Side-chain swaps in a nanobody designed against a Thermoprotei transcriptional regulator

The target, a transcriptional regulator from Thermoprotei (possibly a single domain of it): MGLVSSLSDKVAEVLSSKTRVKILKLLCEHGSLNISAIVRLTKLNHKVVKKGLQYLIEQGVIYEISLGRVKTYRLNPANPVARVIYELFTS

The starting nanobody, numbered sequentially rather than by an antibody scheme: EVQLVESGGGQVETGGSLRLSCQASGSPLSRYYAAWFRQRPGKEREFVATIDADGSLTTYGSSVKGRFTISRDNAKSTVYLQMNSLKPEDTAVYYCYAVWGTDESWGQGTQVTVSS

All structures and outcomes here are computed rather than measured, with each effect judged at the modelled interface.

The first step is T102L, in CDR3, where the threonine only grazes target E64. The variant is predicted to bind far less avidly than the starting design, which remains the reference. No reliable binding pose emerges, a larger effect than so slight a contact explains.

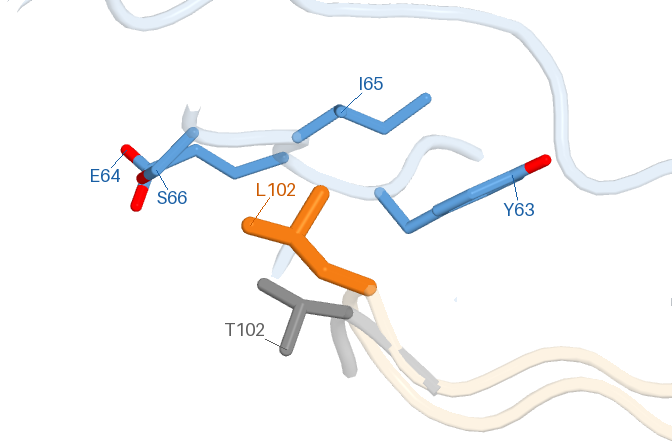
T102L superposed on the reference pose beside target Y63, E64, I65 and S66, with the old side chain gray, the new one orange and target residues blue. In every panel, a dashed line is a polar contact in that particular model; some don't hold up in repeat predictions, and the text doesn't count them.

T50W/D52A/T102K changes that threonine and two CDR2 residues: T50, which rests on target A78 and P80, and D52, which also meets P80. In terms of predicted binding, this is a large setback. The complex cannot be modelled with confidence; tryptophan may be too bulky at 50, although no swap is isolated.

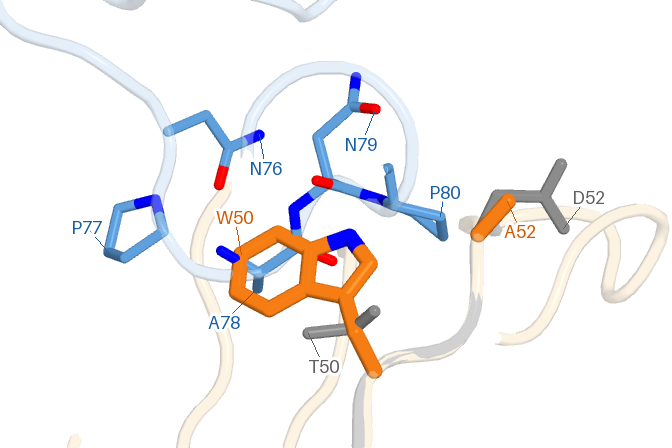
T50W/D52A superposed on the reference pose, with target N76 through P80.

Y97F removes the hydroxyl from a CDR3 ring lying against target P77 and A78. Once it is introduced, the nanobody becomes a tighter binder in the model, and this variant becomes the reference. Phenylalanine keeps both contacts, so the gain may reflect a less polar ring suiting two nonpolar neighbors in this setting.

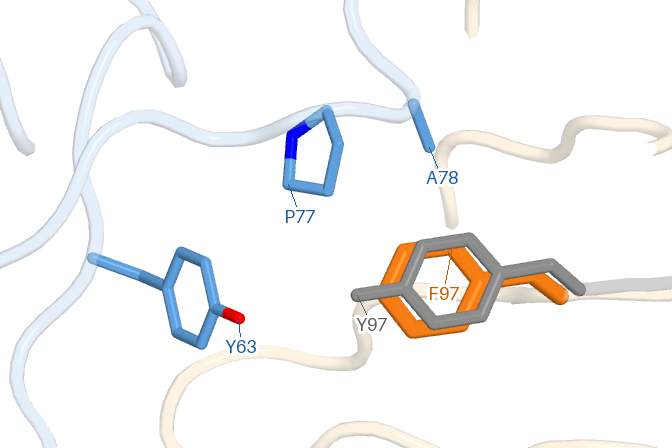
Y97F with target Y63, P77 and A78.

L57I/V99Y/T102I alters position 102 along with L57, which touches target L7, K10 and P80, and V99, which touches target Y63 and N76. The variant is expected to bind much less avidly than the reference. It has no dependable pose, and the cause cannot be assigned among the three swaps.

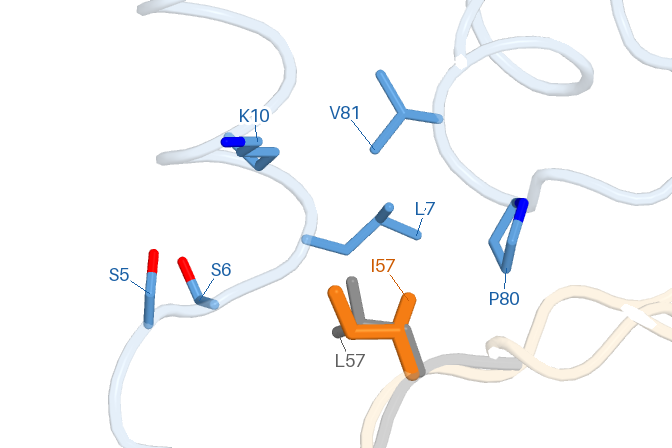
L57I with target S5, S6, L7, K10, P80 and V81.

F97S/V99N/E104Y replaces the CDR3 residues facing target P77, A78, Y63 and N76, including E104, which hydrogen-bonds to Y63. For predicted binding, it is a large loss. No convincing complex forms, perhaps because the ring at 97 and the glutamate's hydrogen bond are removed together.

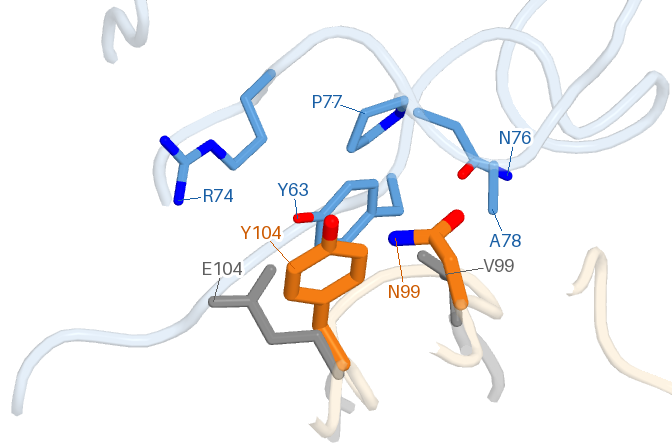
V99N/E104Y superposed on the reference pose, with target Y63, R74, N76, P77 and A78.

Y33N/F97Y/V99F/T102S combines three CDR3 swaps with one in CDR1, where Y33 hydrogen-bonds to the backbone of target Q59 and covers G60, A78 and N79. With these swaps, the nanobody is modelled as a much weaker binder. Its placement is uncertain, and the lost ring at 33 is only one possible cause.

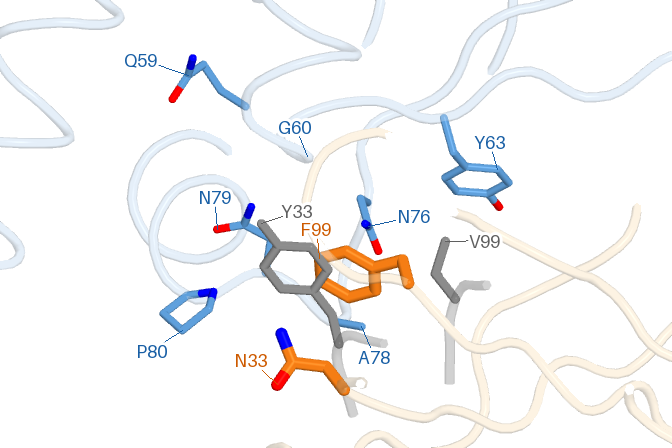
Y33N/V99F with target Q59, G60, Y63, N76, A78, N79 and P80.

F97Y/V99N/G101R changes the residues on target P77/A78 and Y63/N76, plus a glycine that just brushes Y63. The variant is predicted to bind far more avidly than the reference and takes its place. Y97 and N99 keep their predecessors' partners, while R101 lightly touches target I57, Y63 and E64. These contacts hardly explain the gain; replacing glycine may stiffen the loop, but that swap is not isolated.

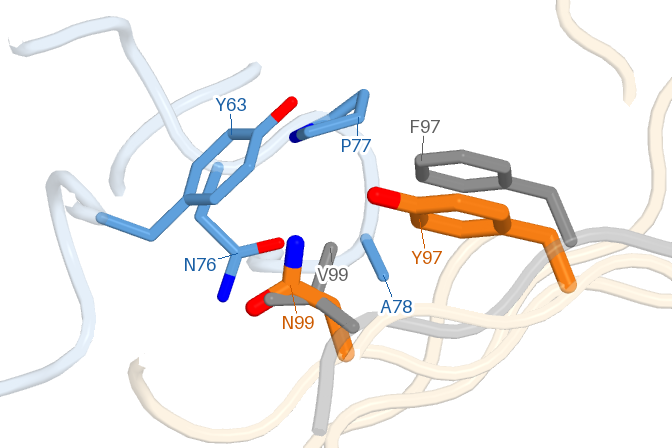
V99N/F97Y with target Y63, N76, P77 and A78.

Y97W/R101I/T102K enlarges the ring on target P77 and A78, removes the new arginine and replaces T102, which now rests on target E64. In terms of computed binding, it falls far behind the reference. No pose is well supported, and crowding at 97 cannot be separated from changes farther along the loop.

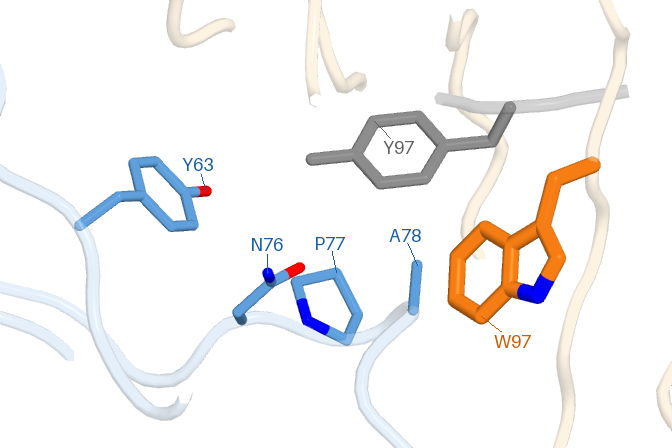
Y97W with target Y63, N76, P77 and A78.

Y33F/A35S/E104D affects the tyrosine bonded to target Q59, an alanine against target A78 and the glutamate bonded to target Y63. The nanobody becomes a much weaker binder in the prediction, with no settled pose. Serine adds polarity at a nonpolar contact and aspartate may not reach Y63, though neither is tested alone.

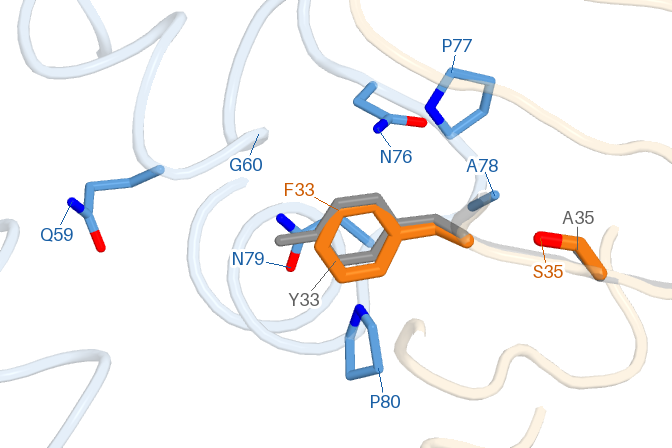
Y33F/A35S superposed on the reference pose, with target Q59, G60 and N76 through P80.

Y33M/A35V/T50M swaps three residues that all touch target A78. The variant is expected to bind far less avidly than the reference and cannot be placed reliably. Enlarging both 35 and 50 could overfill the space around that alanine.

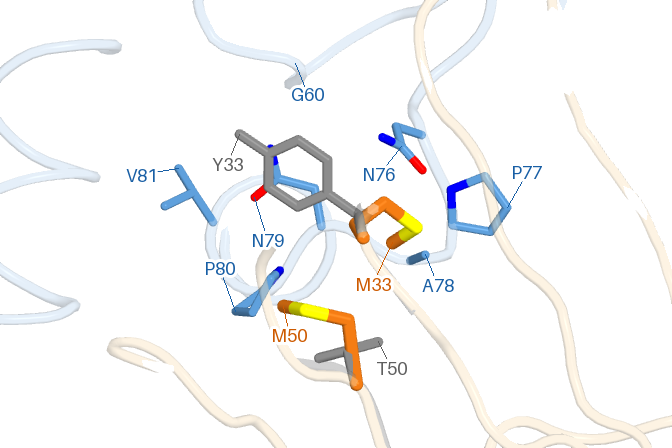
Y33M/T50M superposed on the reference pose, with target G60 and N76 through V81.

Y33V alone replaces the ring that spans target G60, A78, N79 and P80 and bonds to Q59. For predicted binding, this is a major decline, and no credible pose remains. Valine plausibly fails because it neither covers that surface nor offers polar contacts in exchange.

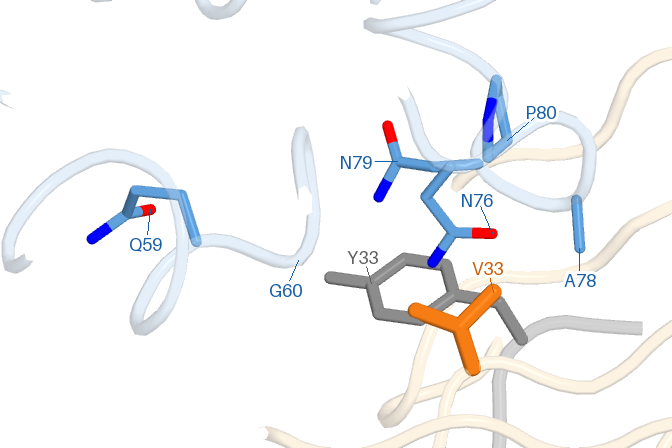
Y33V with target Q59, G60, N76, A78, N79 and P80.

Y33F/D54S/N99V/R101G changes the same ring and D54, which has no steady target contact, and restores the original residues beside target Y63. The modelled result is a much weaker binder without a dependable pose. Undoing two swaps from the last gain may be responsible.

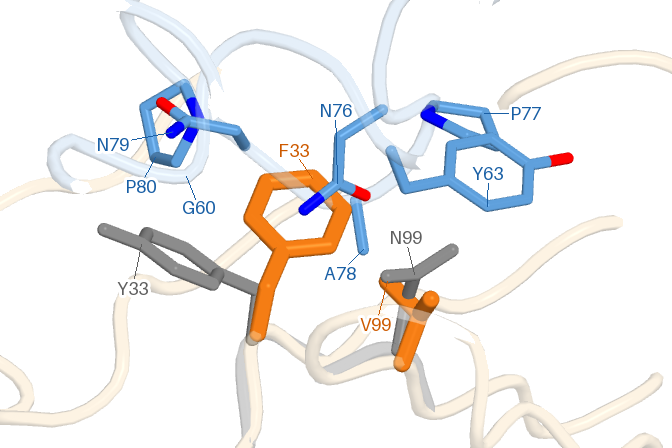
Y33F/N99V superposed on the reference pose, with target G60, Y63 and N76 through P80.

D52E/Y97F/T102I alters the contacts with target P80, P77/A78 and E64, respectively. The variant is predicted to bind much less avidly than the reference, and its pose is unresolved. Y97F helped earlier, so suspicion falls on the other two swaps, although the surrounding loop has since changed.

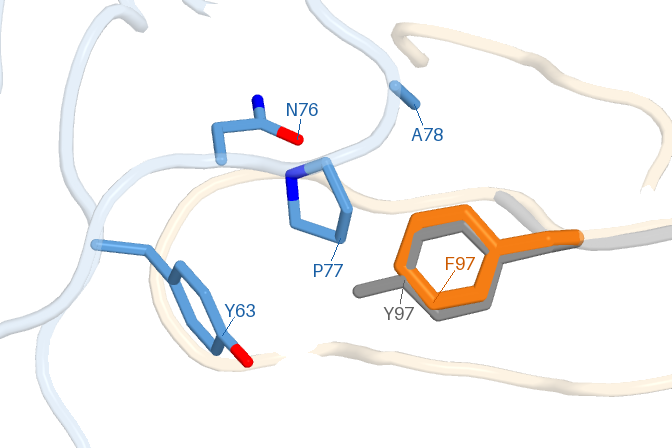
Y97F superposed on the reference pose, with target Y63, N76, P77 and A78.

T50Y puts a ring in place of the small residue on target A78 and P80. In terms of expected binding, it is a large step backward, leaving no trustworthy pose. Together with the tryptophan and methionine variants, it suggests that there is little room here.

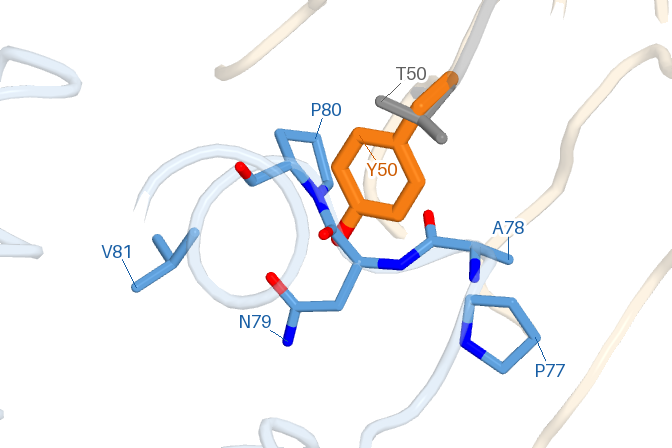
T50Y superposed on the reference pose, with target P77 through V81.

Y33F, now on its own, removes the hydroxyl from the residue bonded to target Q59. The nanobody is predicted to be neither a tighter nor a weaker binder, and the reference stands. The hydrogen bond disappears while the ring still covers target G60, A78, N79 and P80. That bond therefore seems dispensable, and the earlier losses involving Y33F probably arise from accompanying swaps.

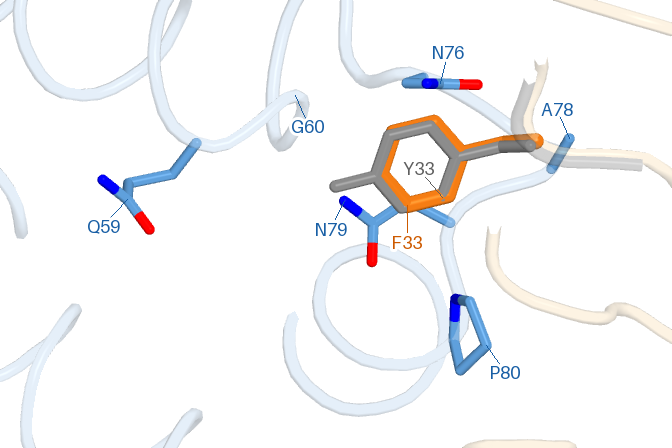
Y33F with target Q59, G60, N76, A78, N79 and P80.

Y33Q/T50D/R101Y replaces two residues on target A78 and P80 and the arginine near target E64. The variant is expected to bind far less avidly than the reference. No clear pose is found; burying a charge at 50 could be costly, but all three swaps are candidates.

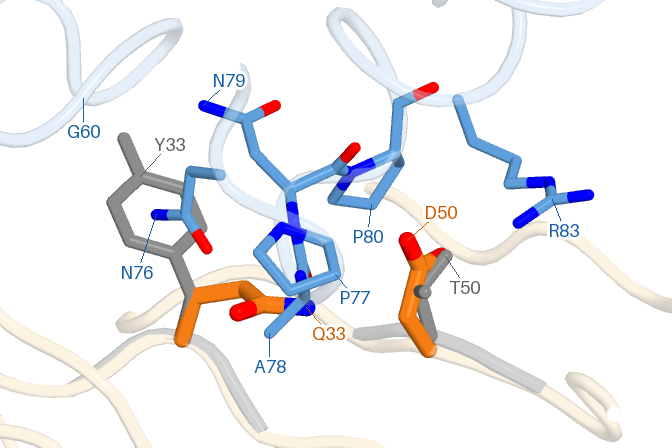
Y33Q/T50D superposed on the reference pose, with target G60, N76 through P80 and R83.

Y33F/A34Y/N99M/T102V changes the ring at 33, an alanine that skims target A78, and the residues on target Y63/N76 and E64. For computed binding, it is a large loss. F33, Y34 and M99 keep similar contacts apart from the Q59 bond, but V102 only grazes E64 and binder E104 no longer rests against Y63. A loosened CDR3 may account for the decline.

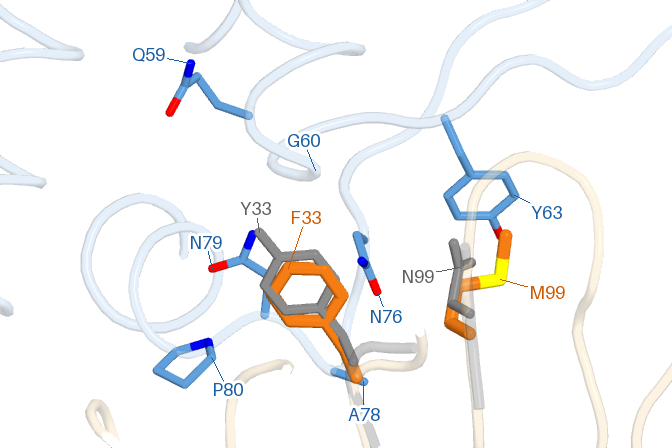
Y33F/N99M with target Q59, G60, Y63, N76, A78, N79 and P80.

Y33D/T50S/Y97T/N99I replaces both rings flanking target A78, the threonine on A78 and P80, and the asparagine on Y63 and N76. The nanobody becomes a tighter binder in the model and is the new reference. D33 hydrogen-bonds to target N76 and N79, S50 keeps its partners, and T97 retains only a faint contact with A78. I99 now reaches target P77 and A78 as well, binder F37 meets P77, and R101 forms a backbone-to-backbone hydrogen bond with target E64. Smaller side chains may let the surfaces settle together, though no swap can be credited alone.

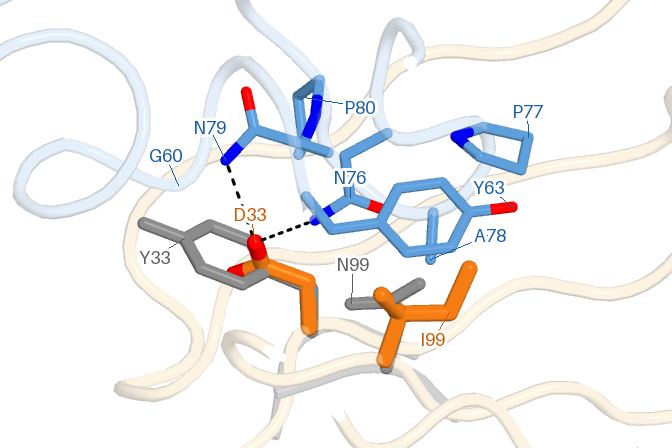
Y33D/N99I with target G60, Y63 and N76 through P80.

D52W enlarges the residue beside target P80. The variant is predicted to bind far less avidly than the reference, which is retained. Tryptophan touches target K10, P80 and V81, but binder L57 loses its contact with P80, suggesting that the ring displaces a useful neighbor.

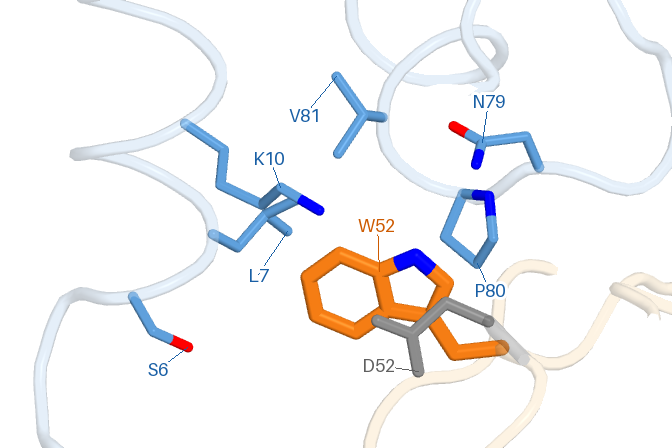
D52W with target S6, L7, K10, N79, P80 and V81.

The best design overall carries Y33D/T50S/Y97T/V99I/G101R relative to the start, and is predicted to bind far better, with a confidently modelled interface: EVQLVESGGGQVETGGSLRLSCQASGSPLSRYDAAWFRQRPGKEREFVASIDADGSLTTYGSSVKGRFTISRDNAKSTVYLQMNSLKPEDTAVYYCTAIWRTDESWGQGTQVTVSS

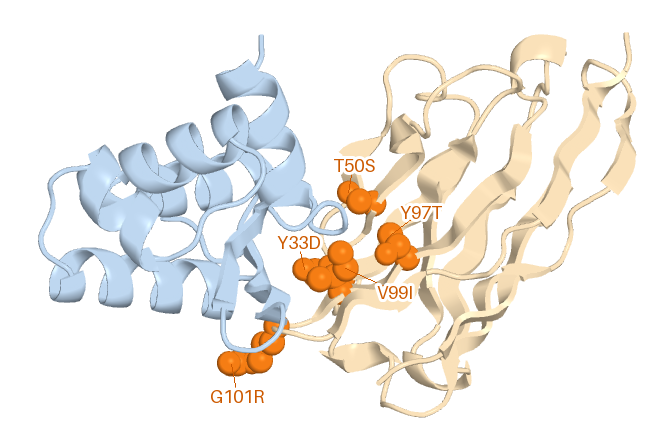
The final complex, with the target pale blue, the binder pale orange and side chains that differ from the start shown as orange spheres.

The predictions favor a close fit around the target loop from N76 to P80. Binder position 33 takes either an aromatic ring or, alongside the other late swaps, an aspartate bonded to the two target asparagines; valine serves poorly. Small residues at 35 and 50 suit target A78 and P80, while binder D52, L57 and T59 surround that proline and F47 rests on target R83. Position 97 can carry a ring, or threonine when I99 and F37 cover target P77. Along the target strand at Y63 and E64, the favored set is I99, R101, T102 and a hydrogen-bonding E104. The models argue against bulky residues at 50 and 52 and against replacing T102, since every variant doing so fares much worse, although only leucine is tested alone.